# Designing a nanobody against a bacterial MGMT family protein

The target is a bacterial protein of the MGMT family, possibly just one domain of it.

Target sequence: MYSLNLKRKGNCFEEVYKVVRNIPEGKVMTYGQISRILGISPRTVGWALHSNKDPVNVPCHRVVNKDGRIAPGYVFGGQGEQRMKLISEGIEFIDDCHVNKSFIVC

Starting nanobody: EVQLVESGGGLVQPGGSLRLSCAASGGTLSDDSMGWFRQAPGKEREFVAAIDWDDGETAYADSVKGRFTISADNSKNTAYLQMNSLKPEDTAVYYCAKFDGAEVSDWGQGTLVTVSS

Modelled complex:
């Protein structure tokens, strides 16, 4: 059973950003992976990513859903901008909005 | 698809208060979370506050903590943002948003809040 102490603090956004900073260029991570690493809900991960004010140093464009889908409402320029950033980093897509799952970190 | 309608924006003096409402139709808010965002002219849209409908957990941007309070009324399918001690830098178009898991699925049209002397 995972510890409940982290959710009592009410300020876990910085912990999300620490995980996201470490996603390598050319890879992606899922909301669920971040949720499991930190022991917080995927909803809270989503809130944190939408609150990110430093997209250069916190590469939230490297976060996708469990199917590899990029965000429909990516806050730093829309879904097309997220797609272009990922392509420039070497990510391959299987259709307009899903990355090849081989790019999801283990 | 959910339609979100914001109301309660307007002109207020610094130090004043406003209460925004976000009513949902064509679906339910109570199966996920929702939040408020704002966008000042020439700036990016920024997160303001969010609430989880199931357990009432909330989060706030640092710039509004202690001044703004998000709440929800499941019986009215409506979320609220109480804004107290308003400052000129709070001037923006305020948007409500419905989350589907970690991502925003629906946005409202926005309501303008102007804080000026």
């Amino acid at each position: 059973m995972y510890s409940l102490n982290l959710k009592r603090k009410g300020n876990c956004f910085e912990e999300v950003y620490k995980v996201v900073r470490n996603i390598p260029e050319g890879k992606v991570m899922t909301y669920g992976q971040i949720s499991r690493i930190l022991g917080i809900s995927p909803r809270t991960v989503g809130w944190a990513l939408h609150s990110n004010k430093d997209p250069v140093n916190v590469p939230c464009h490297r976060v996708v859903n469990k199917d590899g889908r990029i965000a429909p409402g990516y806050v730093f320029g829309g879904q097309g901008e997220q797609r272009m950033k990922l392509i420039s980093e070497g990510i391959e897509f299987i259709d307009d909005c899903h990355v090849n799952k081989s790019f999801i970190v283990c | 698809e959910v339609q979100l309608v914001e109301s309660g924006g307007g002109l207020v003096q610094p130090g004043g208060s406003l209460r925004l409402s976000c009513a949902a139709s064509g679906g339910t808010l109570s199966d996920d979370s929702m939040g408020w965002f704002r966008q000042a002219p020439g700036k990016e849209r920024e997160f303001v506050a969010a609430i989880d409908w199931d357990d009432g957990e909330t989060a706030y941007a640092d710039s509004v903590k202690g001044r703004f309070t998000i709440s929800a009324d499941n019986s009215k399918n409506t979320a609220y943002l109480q804004m107290n001690s308003l400052k000129p830098e709070d001037t923006a178009v305020y948007y409500c948003a419905k989350f589907d898991g970690a991502e925003v699925s629906d946005w409202g049209q926005g309501t303008l809040v102007t804080v000026s002397s």

The site centers on the target's helical residues Arg43, Trp47, His50 and Ser51, flanked by Phe13, Tyr31 and Lys53. Numbering runs sequentially along each chain, not by an antibody scheme. Mutated residues belong to the nanobody, and their contact partners to the target. Every structure and outcome here is a computed estimate, not a measurement.

## 1. M34I/F99R

Q: Met34 in CDR1 has no lasting contact, while Phe99 in CDR3 rests against Trp47 and His50. Is M34I/F99R likely to strengthen binding?

A: No, it probably weakens it. No reliable pose emerges, and neither mutation can be blamed individually.

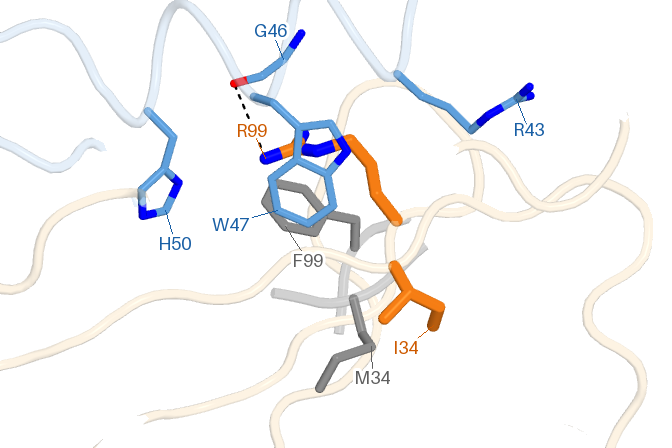
M34I/F99R near Arg43, Gly46, Trp47 and His50, with old side chains gray, new ones orange and target residues blue. These views use one predicted model apiece and draw its polar contacts as dashes; the text goes by what most predictions agree on, which may be fewer bonds.

## 2. S33A

Q: Ser33 in CDR1 lies against Trp47 and hydrogen-bonds to it. Does S33A help, hurt or do neither?

A: It is predicted to hurt. Docking becomes uncertain, presumably because alanine lacks the hydroxyl for that bond.

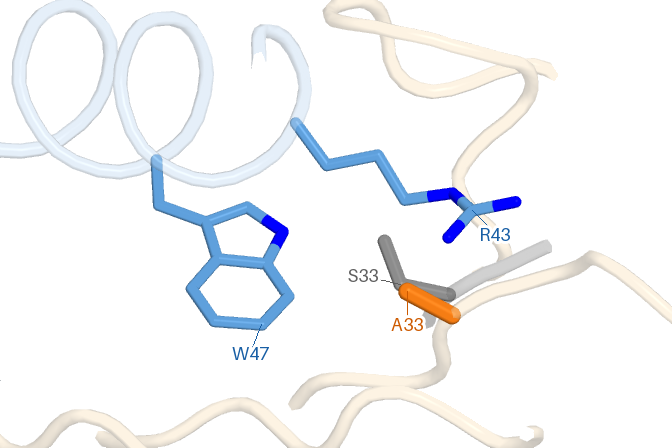
S33A beside target Arg43 and Trp47.

## 3. S33N

Q: Is S33N, replacing the same partner of Trp47, a neutral change?

A: No, it is predicted to be very detrimental, with no dependable pose. Asparagine can hydrogen-bond but is larger, so this spot seems to need both polarity and small size.

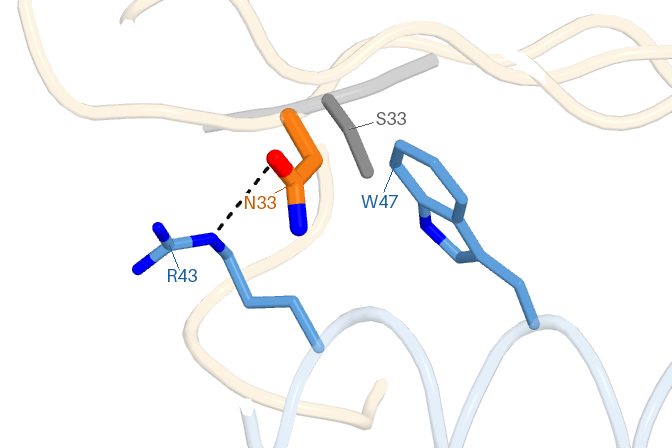
S33N beside target Arg43 and Trp47.

## 4. T28S/G101E

Q: Thr28 in CDR1 has no regular partner, and Gly101 in CDR3 grazes Arg43. Is T28S/G101E likely to strengthen binding?

A: Yes, likely, and this mutant becomes the current lead. Ser28 has no partner either and Glu101 only grazes Arg43, so the contacts leave the gain unexplained.

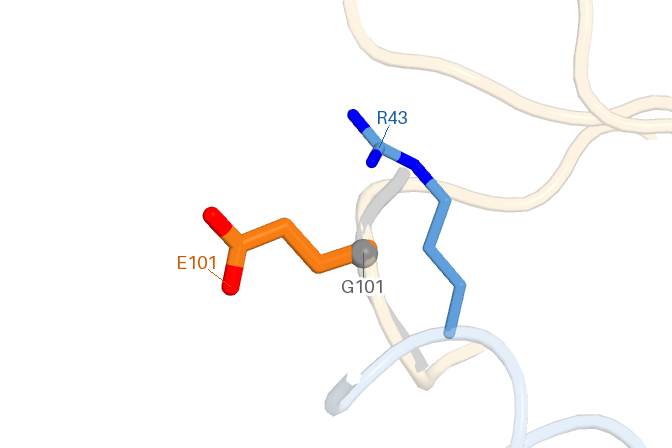
G101E near target Arg43.

## 5. A50W/I51L

Q: In CDR2, Ala50 sits against Trp47 and Ile51 brushes it. How would you rate A50W/I51L?

A: It is predicted to hurt badly, leaving no convincing complex. Tryptophan may not fit where a methyl group meets the target's ring, though Leu51 could contribute.

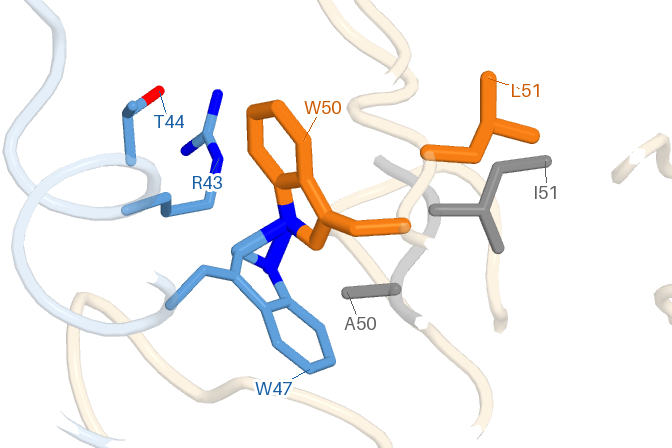
A50W/I51L near target Arg43, Thr44 and Trp47.

## 6. D52Y/A59I/F99W

Q: Asp52 in CDR2 forms a salt bridge with Arg43, Ala59 meets Phe13, and Phe99 meets His50; all touch Trp47. Is D52Y/A59I/F99W neutral?

A: No, predicted binding is far worse and the pose unreliable. Removing a charge while adding bulk around Trp47 is a plausible cause.

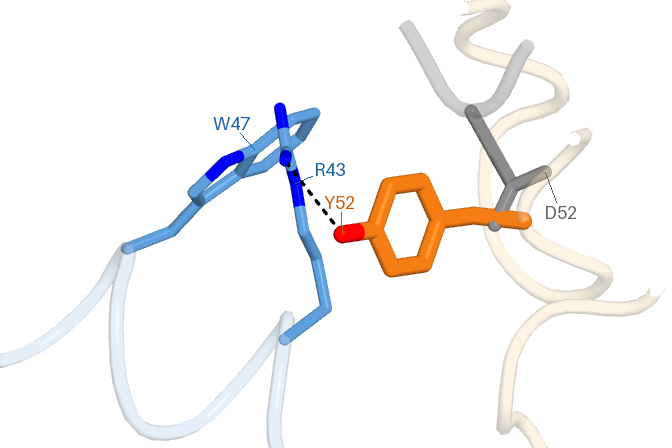
D52Y near target Arg43 and Trp47.

## 7. F99N

Q: Phe99 still leans on Trp47 and His50. Is F99N likely to strengthen binding?

A: No, it is probably neutral, and the current lead stays. Asn99 contacts Arg43 and Trp47 and hydrogen-bonds to the Arg43 backbone. The nanobody shifts, trading some contacts for others, so an aromatic ring appears dispensable here.

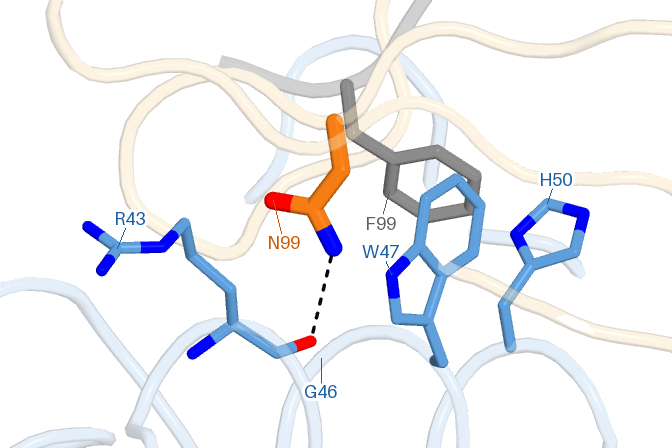
F99N among target Arg43, Gly46, Trp47 and His50.

## 8. I51P/V104D

Q: Ile51 skims Trp47, and Val104 in CDR3 rests on His50. Does I51P/V104D help, hurt or do neither?

A: It is expected to hurt greatly, and no trustworthy pose remains. Proline may distort the strand, and aspartate puts charge into a nonpolar contact.

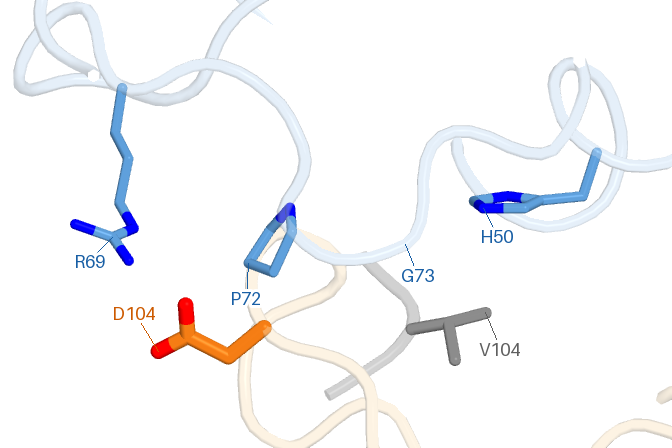
V104D, laid onto the earlier design's pose, near target His50, Arg69 and Pro72.

## 9. F99G/V104A

Q: Phe99 and Val104 both touch His50, and Phe99 also covers Trp47. Is F99G/V104A neutral?

A: No, it is predicted to be strongly detrimental. Docking is uncertain, perhaps because shrinking both residues leaves too little surface against the helix.

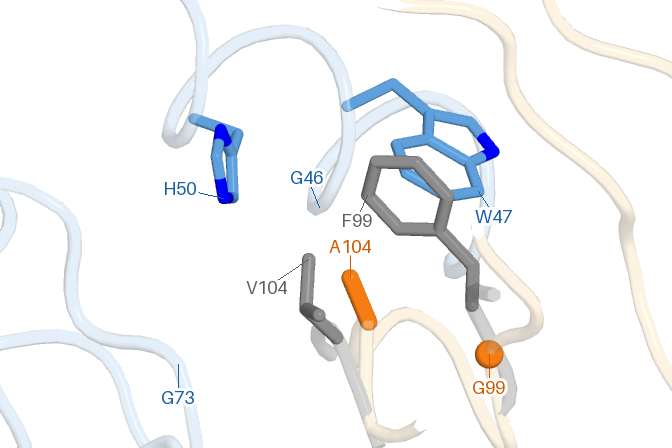
F99G/V104A near target Gly46, Trp47 and His50.

## 10. A59V/E103I

Q: Ala59 meets Phe13 and Trp47. Glu103 in CDR3 hydrogen-bonds to Tyr31 and touches Ala71 and Pro72. Is A59V/E103I likely to strengthen binding?

A: No, it probably weakens it greatly, with no settled pose. Crowding at 59 or the lost hydrogen bond could be responsible.

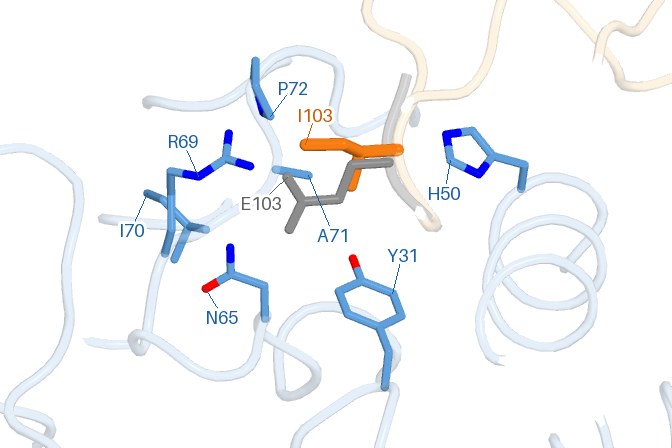
E103I near target Tyr31, Ala71 and Pro72.

## 11. F99R

Q: Phe99 lies against Trp47 and His50. How would you rate F99R by itself?

A: It is predicted to help and joins the current lead. Arg99 lies along Gly46 and Trp47 and hydrogen-bonds to the Gly46 backbone; its long chain and polar tip seem to suit this helix.

The pose shifts. Nanobody Ser33 gains Arg43, Phe37 gains Trp47, and Asp52 leaves Trp47 and bonds to Ser41. Framework contacts with target Lys53 and Ser51 disappear. Mutant 1 differed by carrying M34I and lacking T28S/G101E, so context evidently matters.

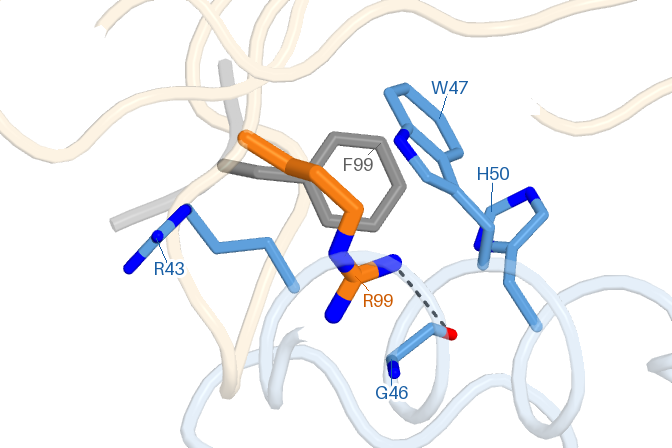
F99R among target Arg43, Gly46, Trp47 and His50.

## 12. D31W/E57N/A59E

Q: Asp31 in CDR1 grazes Arg43, and Ala59 brushes Cys12, Phe13 and Thr44. Glu57 in CDR2 touches Ile40 and hydrogen-bonds to Thr44 and the Ser41 backbone. Is D31W/E57N/A59E neutral?

A: No, predicted binding falls sharply, with no credible pose. Asparagine may be too short for Glu57's bonds, but the other mutations could also matter.

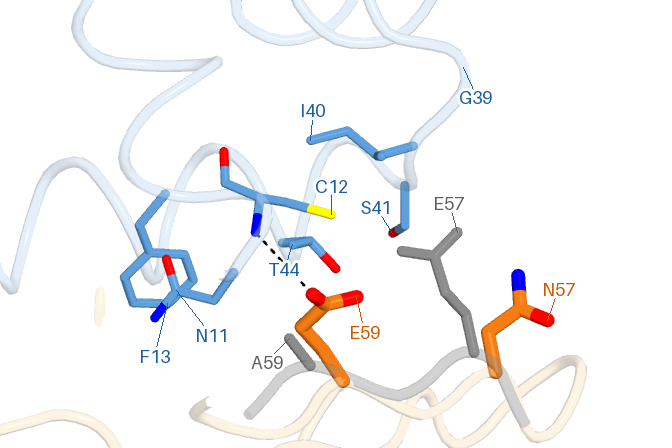
E57N/A59E near target Phe13, Ile40, Ser41 and Thr44.

## 13. M34I/A102D

Q: Met34 now brushes Trp47, and Ala102 in CDR3 rests on Tyr31. Is M34I/A102D likely to strengthen binding?

A: Yes, likely, and both are carried forward. Asp102 keeps Tyr31, hydrogen-bonds to Asn65 and forms a salt bridge with Arg69, while Ile34 still just brushes Trp47. Nanobody Asp54 also pairs with Arg43, and Val104 loses contact with Trp47. The new polar contacts plausibly explain the gain, though neither mutation is isolated.

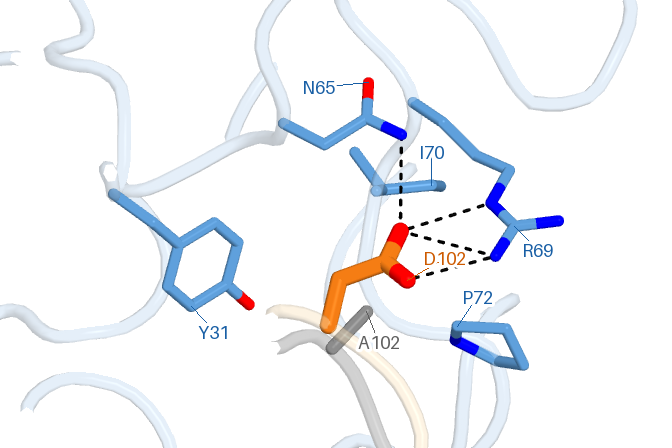
A102D beside target Tyr31, Asn65 and Arg69.

## 14. D32E/D54G/E101D

Q: Asp32 in CDR1 skims Arg43, Asp54 in CDR2 pairs with it, and Glu101 now touches Tyr31, Pro42 and Asn65. Does D32E/D54G/E101D help, hurt or do neither?

A: It is predicted to hurt. Glu32 still skims Arg43, and Gly54 loses contact. Asp101 keeps Pro42 and gains a salt bridge to Arg43, but leaves Tyr31 and Asn65. That shorter reach may be costly.

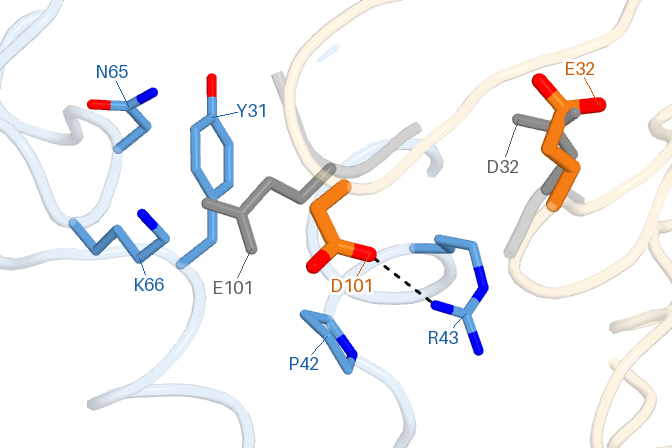
D32E/E101D near target Tyr31, Pro42, Arg43 and Asn65.

## 15. D55S/E101I/V104I

Q: Asp55 in CDR2 has no stable partner, Glu101 meets Tyr31, Pro42 and Asn65, and Val104 meets His50. Is D55S/E101I/V104I neutral?

A: No, it is predicted to be beneficial and becomes the current lead. Ile101 rests on Tyr31 and Pro42, Ile104 spans Trp47 and His50, and Ser55 has no partner. Better nonpolar packing seems to outweigh the loss of nanobody Asp54's salt bridge to Arg43.

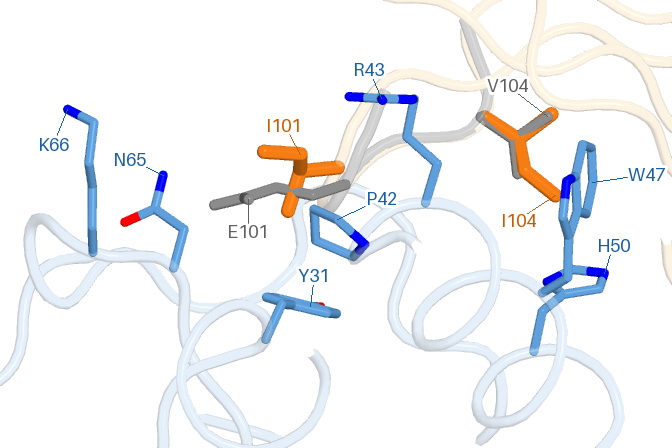
E101I/V104I near target Tyr31, Pro42, Trp47 and His50.

## 16. D52E/E103F/I104H

Q: Asp52 bonds to Ser41 and Arg43, Glu103 touches Pro72, and Ile104 covers Trp47 and His50. Is D52E/E103F/I104H likely to strengthen binding?

A: No, it probably weakens it severely, and the pose becomes unreliable. A longer acid may misalign the bonds at 52, or the new rings may not fit.

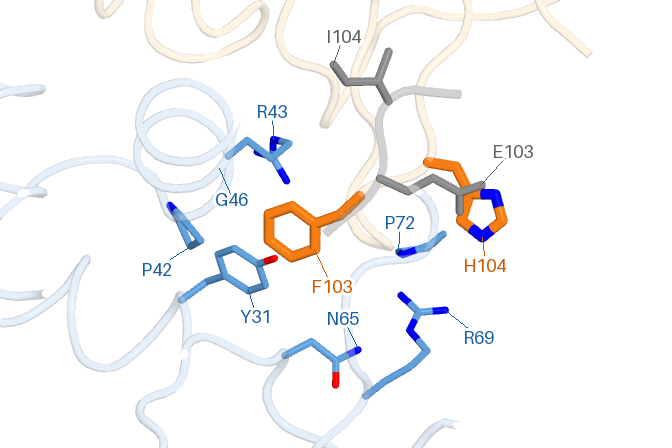
E103F/I104H near target Tyr31, Asn65, Arg69 and Pro72.

## What this target wants

The best design is mutant 15, carrying T28S/M34I/D55S/F99R/G101I/A102D/V104I. It is predicted to bind far better than the starting nanobody, with a confidently modelled interface.

Final sequence: EVQLVESGGGLVQPGGSLRLSCAASGGSLSDDSIGWFRQAPGKEREFVAAIDWDSGETAYADSVKGRFTISADNSKNTAYLQMNSLKPEDTAVYYCAKRDIDEISDWGQGTLVTVSS

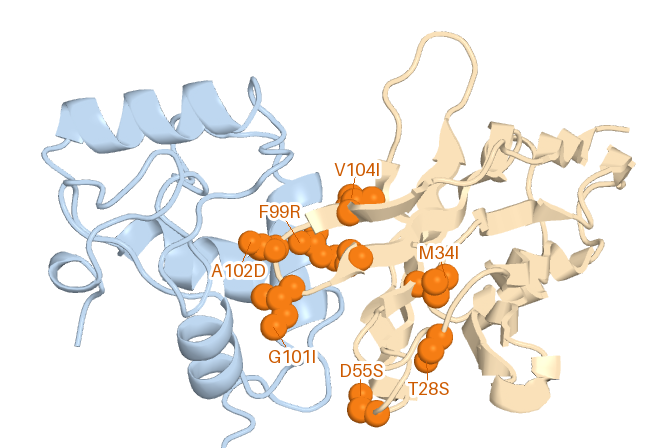
The final complex, with the target pale blue, the nanobody pale orange and side chains that differ from the start as orange spheres.

The predictions favor a close fit around target Trp47. The nanobody supplies small Ser33, Ala50 and Ala97, aromatic Phe37 and Phe47, long Arg99 and nonpolar Ile104. Ile101 covers target Tyr31 and Pro42.

Around that core they favor well-placed acids: nanobody Asp52 facing Arg43 and Ser41, Glu57 facing Ser41 and Thr44, and Asp102 facing Asn65 and Arg69.

They argue against swapping nanobody Ser33 for alanine or asparagine. On the weaker evidence of combined mutations, they also disfavor enlarging Ala50 or Ala59, replacing Asp52, Glu57 or Glu103, and making position 104 smaller or polar. Context matters throughout: M34I and F99R fare worse together in the starting nanobody, yet both belong to the best predicted design.